# Side chains at the interface of a minibinder and a PemK/MazF toxin

Our target is a Limosilactobacillus PemK/MazF family toxin, from a type II toxin-antitoxin system: MNRFQAPKQGDILWVNLNPTQGYEQQGKRPVLVVSNDDFNELCGGMVKIASITSTMRPFPLHVQVPAGLPIHGMVKLEQERSVDLSYRGYDYACHTDSQFMAKVLKIIGRTY

Our starting design is a 63-residue minibinder: ESRLERAMLDGLDPETARELRRFLREFRRRNGRNGSVSRRAFVQAYRKFMNRIRAAKLAELLQ

The predicted pose of the binder on its target:
């Protein structure tokens, strides 16, 4: 019962990214899992995630979350980061689709 | 390349992939005793390297 449950590429999760800065509203935030399934399973709880914001400001590296999901907003691909989810924990929110993820991964590829 | 290394290299532009391969090879050489490096140490080294590289790339892209 102590094995890390790896998320899948394209999952949207609730994760506490910045819990200790003294802000009362710093609870769990929605993030998109962008790392591939092998990475998520093999890297000891590390995954690559990008934060989702409700702010709809135009920006070249922001991608709108698909309609019909319980999570709304823009994925901020310039804010992709590696986090240890085995330490932070997470709650599953939903899973996106392969068409959305193909768009996301194409944009991420330009940033590496 | 191991499955772990392929997962780490996926999606990188060719220059970054070459830099990561070089870094991982050197890290394993310097830190491998009896032919091994712990997975946790390897993943942490990868994380630190990629955080630095990505920050620099984004600064150039978004200037």
């Amino acid at each position: 019962m102590n094995r890390f449950q790896a998320p899948k590429q394209g999952d949207i999760l609730w994760v506490n990214l910045n819990p200790t800065q003294g802000y009362e509203q710093q609870g769990k935030r929605p993030v998109l899992v962008v790392s591939n399934d092998d990475f998520n399973e093999l890297c000891g709880g590390m995954v690559k995630i990008a934060s989702i914001t409700s702010t709809m400001r135009p920006f070249p590296l922001h991608v709108q979350v698909p309609a019909g999901l319980p999570i709304h907003g823009m994925v901020k691909l310039e804010q992709e980061r590696s986090v240890d989810l085995s330490y932070r924990g997470y709650d599953y929110a939903c899973h996106t689709d392969s068409q959305f993820m193909a768009k996301v991964l194409k944009i991420i590829g330009r940033t590496y | 390349e191991s499955r772990l290394e392929r997962a780490m290299l996926d999606g990188l532009d060719p220059e970054t992939a070459r830099e990561l391969r070089r870094f991982l090879r050197e890290f394993r050489r310097r830190n491998g005793r009896n032919g091994s490096v712990s997975r946790r140490a390897f993943v942490q080294a990868y994380r630190k390297f990629m955080n630095r590289i990505r920050a620099a790339k984004l600064a150039e892209l978004l200037q």

Let's walk across the site. The binder's first helix lies against target Asp38, Phe39 and Leu42, and the following loop reaches the target's terminal Tyr112. Its third helix runs from target Cys43 and Met46 past Glu80 to Thr111.

Every structure and binding effect we discuss is computed, and none is measured. Each variant is made from, and compared with, the parent sequence, meaning the best design so far. Residues belong to the binder unless I assign them to the target.

## Along the third helix

We begin with Tyr46→Trp and Lys57→Gln. Tyr46 rests against target Phe39 and Lys48, hydrogen-bonding to the latter; Lys57 touches target Thr111 and Tyr112, bonding to that tyrosine's backbone. The pair is computed to be strongly unfavorable. No reliable pose emerges, perhaps because tryptophan is bulkier and lacks the hydroxyl, though either edit could be responsible.

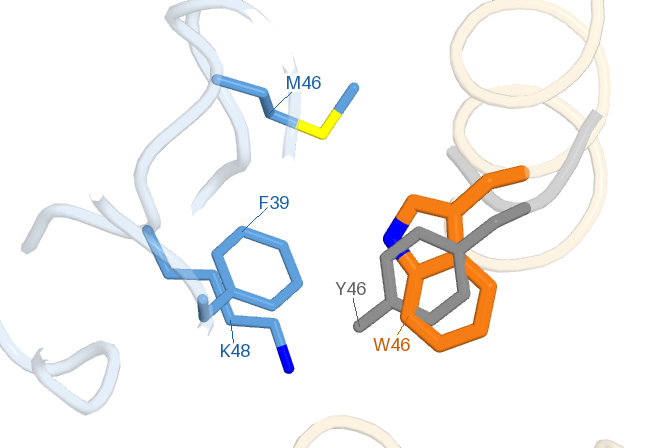
Tyr46→Trp is overlaid on the parent's pose, with the old side chain gray, the new one orange, and target Phe39, Met46 and Lys48 blue. Each close-up shows one of several predicted models, with close polar atoms joined by dashes; some don't hold up in repeat predictions, and the text doesn't count them.

Next come Gly11→Lys, in the loop grazing target Gly109, and Leu58→Ile, against target Thr111. This variant is computed to be unfavorable. Lys11 finds no lasting partner, while Ile58 adds target Glu78. Elsewhere, Arg54 gains a hydrogen bond to target Tyr112 and Arg47 loses target Met46. These mixed changes don't readily explain the result.

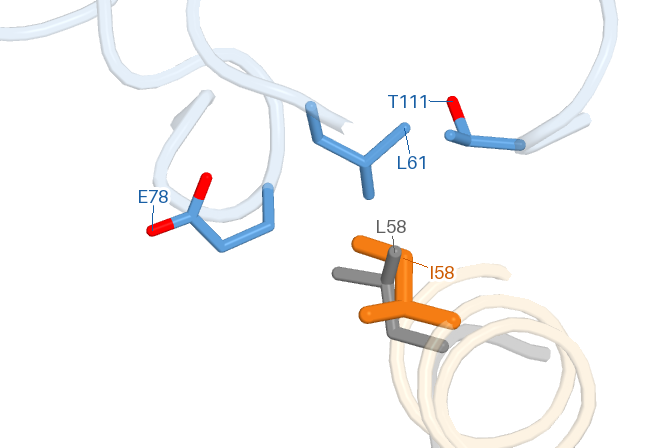
Leu58→Ile appears with target Leu61, Glu78 and Thr111.

Now take Arg47→Trp with Arg54→Ala. Arg47 lies against target Met46 and Ser82. Arg54 forms a salt bridge with target Glu80, touches target Tyr112 and hydrogen-bonds to the backbone of target Leu77. The result is computed to be very unfavorable, with no dependable pose. Alanine cannot make those polar links, which plausibly contributes.

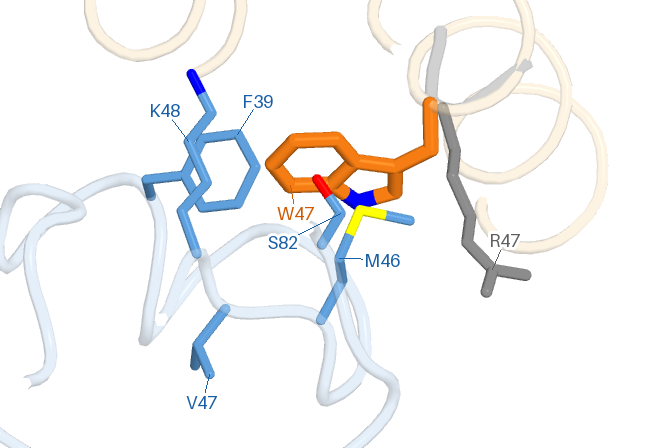
Arg47→Trp is overlaid on the parent's pose near target Met46 and Ser82.

Tyr46→Ile replaces the ring beside target Phe39 and Lys48, while Leu62→Ile alters a contact with target Phe59 and Leu61. Together they are computed to be strongly unfavorable. The binder's placement becomes uncertain; isoleucine branches close to the backbone and may fit either site poorly.

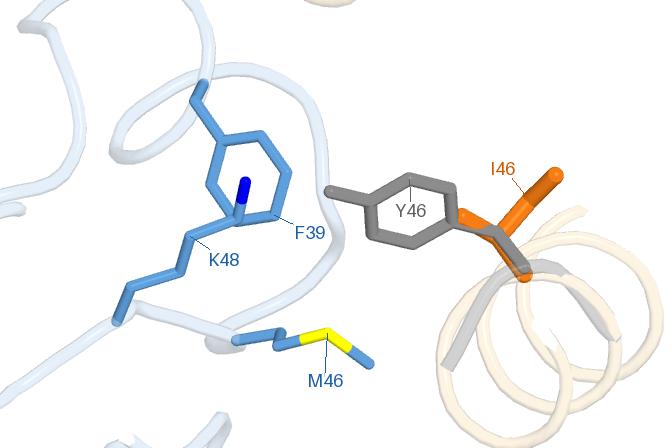
Tyr46→Ile is overlaid on the parent's pose near target Phe39 and Lys48.

What about Arg54→Glu, at the salt bridge to target Glu80, with Leu61→Ile, against target Thr111? This is computed to be highly unfavorable, leaving no trustworthy pose. Repulsion between the new carboxylate and target Glu80 is a reasonable suspect.

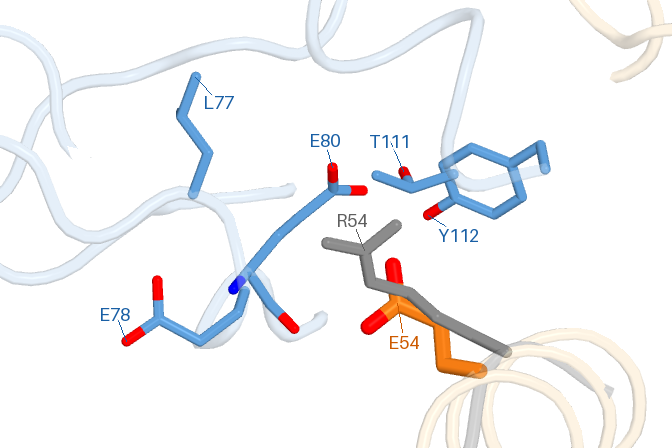
Arg54→Glu is overlaid on the parent's pose near target Glu78, Glu80 and Tyr112.

Arg40→Lys changes a residue with no regular target partner, and Leu61→His changes one touching target Thr111. The combination is computed to be strongly unfavorable, and its pose is unresolved. Polar histidine may replace leucine's packing poorly, although Arg40 could matter indirectly.

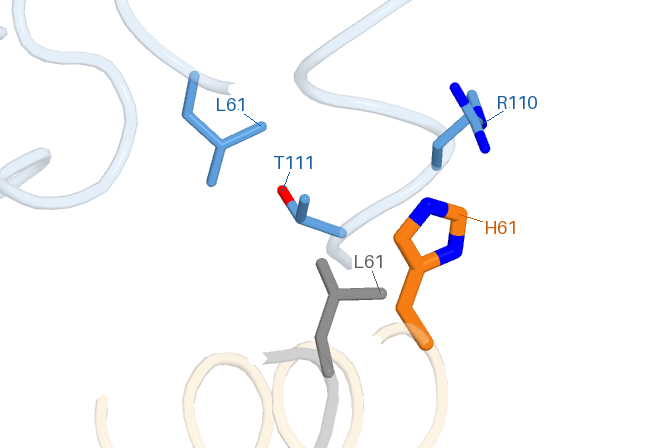
Leu61→His appears with target Arg110 and Thr111.

## Around target Asn36 and Phe39

Turn to Ala7→Val and Asp13→Pro. Ala7, in the first helix, nestles against target Asp38 and Phe39, its backbone hydrogen-bonded to target Asn36; loop residue Asp13 only brushes target Tyr112. The variant is computed to be unfavorable. Pro13 settles against that tyrosine, and Val7 reaches target Leu42 but loses the hydrogen bond. Packing also lapses between Arg3 and target Asp38, and between Met8 and target Phe39, suggesting that valine nudges the helix aside.

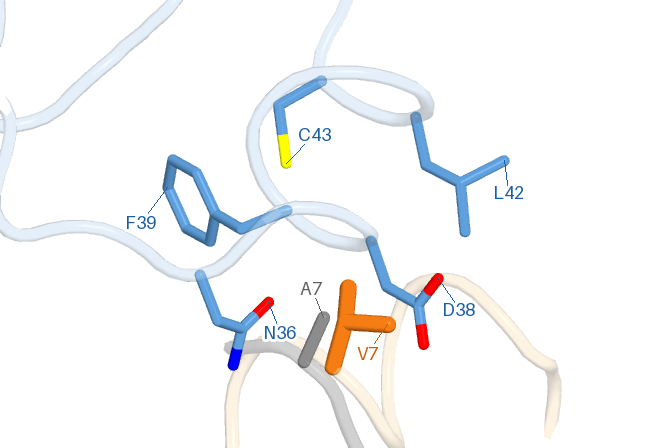
Ala7→Val appears with target Asn36, Asp38, Phe39 and Leu42.

Ala7→Leu edits the same spot beside target Phe39, joined by Leu58→Val at target Thr111. Here the effect is computed to be strongly unfavorable. Without a credible pose we can only infer a cause, such as crowding at position 7 or shortened reach at 58.

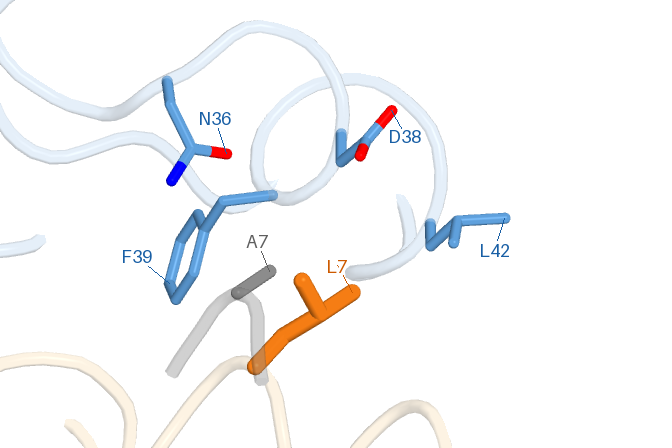
Ala7→Leu appears with target Asn36, Asp38 and Phe39.

Consider Asp10→His with Tyr46→Phe. Loop residue Asp10 hydrogen-bonds to target Asn36, as Tyr46 does to target Lys48. The pair is computed to be very unfavorable, and no clear binding arrangement remains. Phenylalanine keeps the ring but drops the hydroxyl, so packing alone may be insufficient.

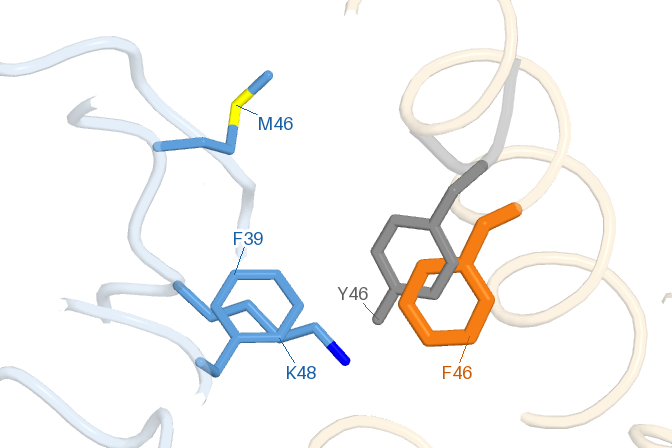
Tyr46→Phe appears with target Phe39, Met46 and Lys48.

Now Asp10→Asn accompanies Tyr46→Phe, revisiting those links to target Asn36 and Lys48. This too is computed to be strongly unfavorable, with an uncertain pose. Asparagine preserves aspartate's size and can hydrogen-bond, which casts suspicion on the missing hydroxyl. Still, both variants also remove Asp10's charge.

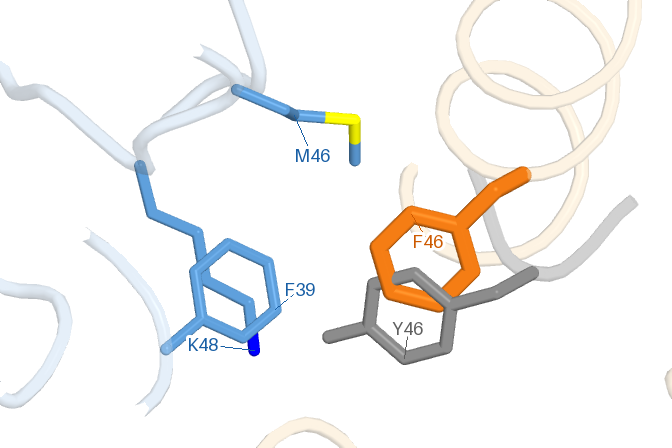
Target Phe39, Met46 and Lys48 are drawn around Tyr46→Phe.

## The salt bridges and their surroundings

Arg54→Lys changes the partner of target Glu80, and Leu58→Tyr changes a neighbor of target Thr111. The outcome is computed to be highly unfavorable, without a convincing pose. Lysine retains the positive charge, so tyrosine's bulk seems the likelier problem.

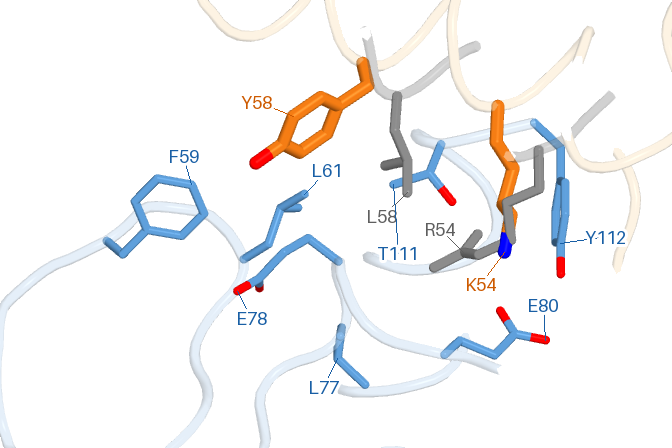
Arg54→Lys and Leu58→Tyr appear with target Glu78, Glu80, Thr111 and Tyr112.

Next we pair Arg3→Met with Arg40→His. Arg3 touches target Leu42 and forms a salt bridge with target Asp38; Arg40 has no persistent contact. This is computed to be strongly unfavorable. Met3 keeps only the leucine contact, and His40 remains unengaged. The lost salt bridge is the natural explanation, though its effect isn't isolated.

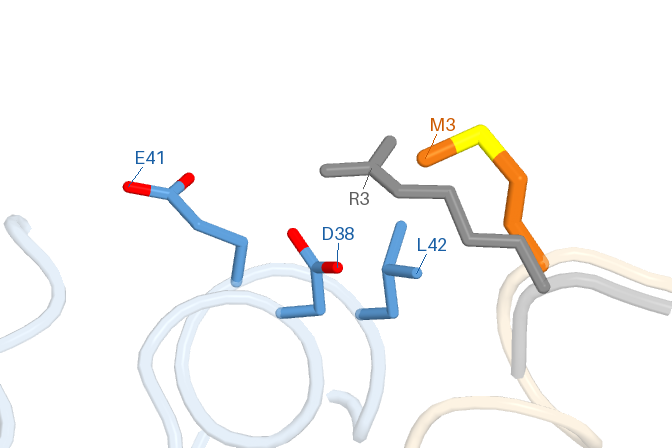
Arg3→Met appears with target Asp38, Glu41 and Leu42.

Ala7→Lys, beside target Asp38 and Phe39, comes with Arg40→His at that unengaged position. The variant is computed to be very unfavorable and cannot be placed reliably. Even with an acidic neighbor, position 7 may lack room for lysine.

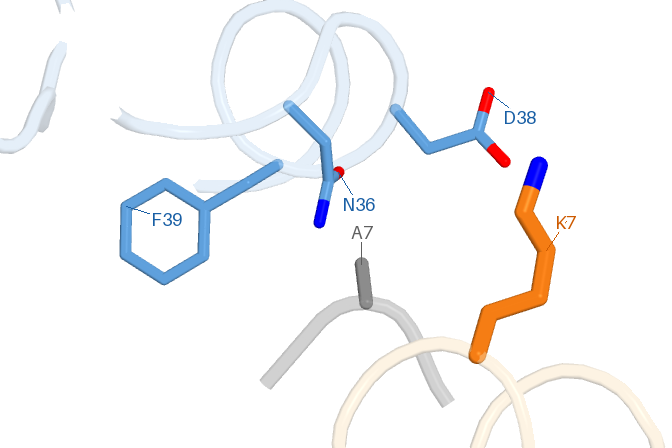
Ala7→Lys is overlaid on the parent's pose near target Asn36, Asp38 and Phe39.

Try Tyr46→Lys, at the contact with target Phe39 and Lys48, plus Leu61→Tyr, at target Thr111. These edits are computed to be strongly unfavorable, leaving the pose in doubt. Lys46 might repel the target's lysine, and Tyr61 might be too large.

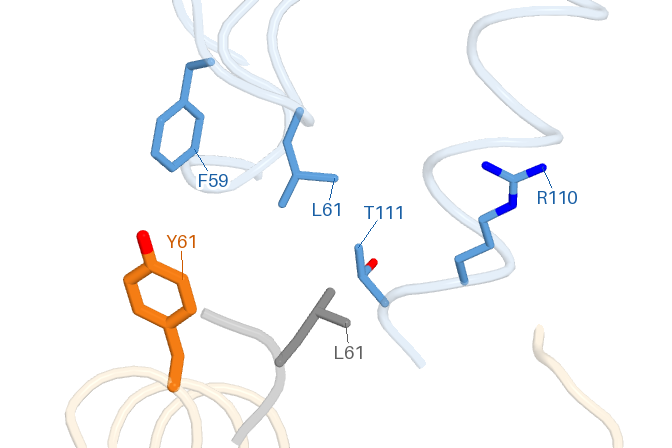
Leu61→Tyr is overlaid on the parent's pose near target Arg110 and Thr111.

Arg3→Tyr replaces the salt-bridge partner of target Asp38, while Leu12→Glu replaces a loop residue resting on target Tyr112. The change is computed to be highly unfavorable. No firm pose results, plausibly because it both removes a charge pair and puts charge into a hydrophobic contact.

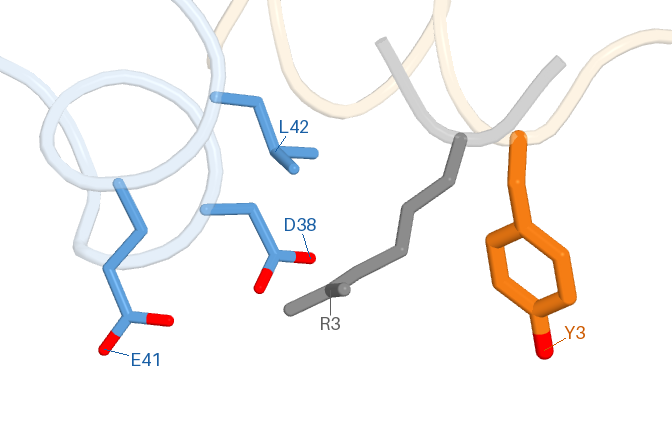
Arg3→Tyr is overlaid on the parent's pose near target Asp38, Glu41 and Leu42.

## Between target Tyr112 and Met46

Leu12→Met and Leu58→Asn alter the contacts with target Tyr112 and Thr111, respectively. They are computed to be strongly unfavorable, with no well-defined complex. Methionine stays hydrophobic, so I lean toward blaming asparagine, which is polar and a poor helix former.

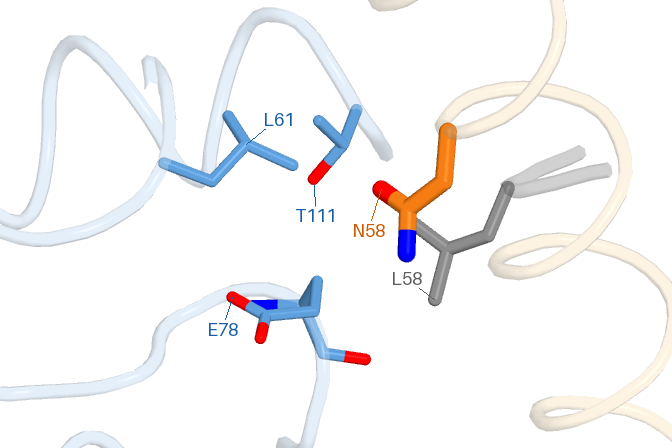
Leu58→Asn appears with target Leu61, Glu78 and Thr111.

Ala7→Asn and Tyr46→Leu both edit neighbors of target Phe39, which also hydrogen-bond to target Asn36 and Lys48, respectively. This variant is computed to be very unfavorable, and its placement is unclear. Extra bulk at 7 or the missing phenol at 46 could explain it.

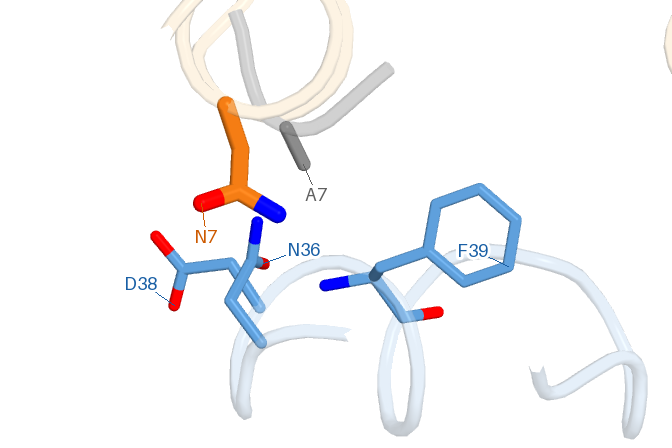
Ala7→Asn is overlaid on the parent's pose near target Asn36, Asp38 and Phe39.

The parent sequence, still our starting design, now receives Gly32→Ala and Val43→Ile. Gly32 sits in a loop with no sustained target contact; Val43 meets target Cys43 and Met46. The pair is computed to be favorable, and both edits enter the parent sequence. Ile43 keeps the same partners, and Ala32 gains none. Isoleucine may fill the hydrophobic patch more fully, or alanine may steady the loop.

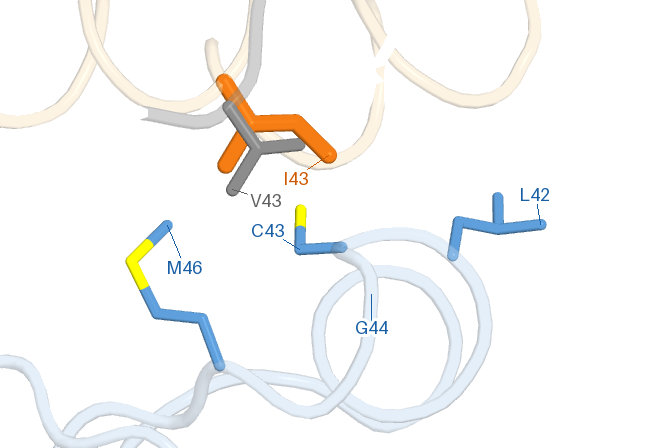
Val43→Ile appears with target Cys43 and Met46.

To that parent sequence we add Asp13→Pro and Arg54→Lys. Asp13 skims target Tyr112; Arg54 touches that ring, pairs with target Glu80, and bonds to the backbones of target Leu77 and Glu80. This variant is computed to be favorable, so both edits stay. Lys54 keeps those contacts except the bond to target Leu77. Pro13 and Ile53 now rest against target Tyr112, whose backbone bonds to Thr16 instead of Lys57. Proline may stiffen the loop around that ring. Both edits appear earlier in unfavorable variants, so a losing pair need not condemn each member.

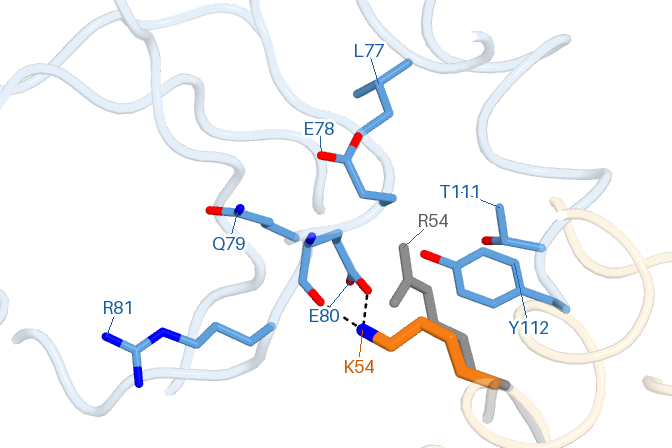
Arg54→Lys appears with target Leu77, Glu80 and Tyr112.

## The whole interface

The best design carries Asp13→Pro, Gly32→Ala, Val43→Ile and Arg54→Lys. It is computed to be strongly favorable relative to the start, with a confidently predicted interface.

Here is its sequence: ESRLERAMLDGLPPETARELRRFLREFRRRNARNGSVSRRAFIQAYRKFMNRIKAAKLAELLQ

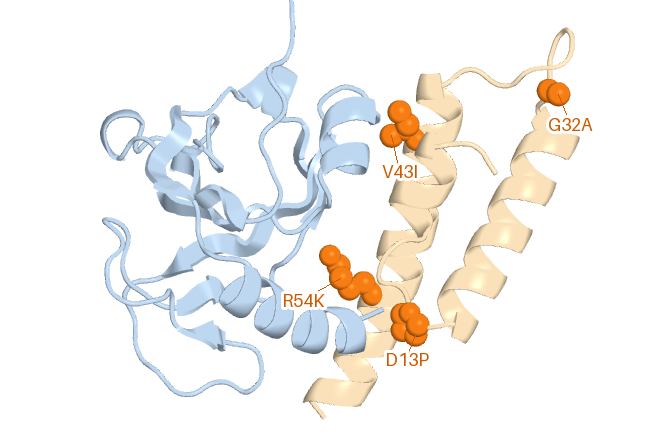
The final complex shows the target in pale blue, the binder in pale orange, and side chains that differ from the start as orange spheres.

So what does this target want? Edits come in pairs here, so preferences at single positions remain inferences. The predictions favor positive charge opposite its acids: Arg3 against target Asp38 and Glu41, and lysine or arginine at 54 against target Glu80. Around target Phe39, they favor a small Ala7 and a Tyr46 that offers both a ring and a hydrogen bond to target Lys48.

They also favor hydrophobic packing: Ile43 on target Cys43 and Met46, Leu12 and Pro13 on target Tyr112, and Leu58 and Leu61 on target Thr111. They argue against enlarging Ala7, replacing Tyr46, removing either positive charge, or reshaping the leucines at the end of the third helix.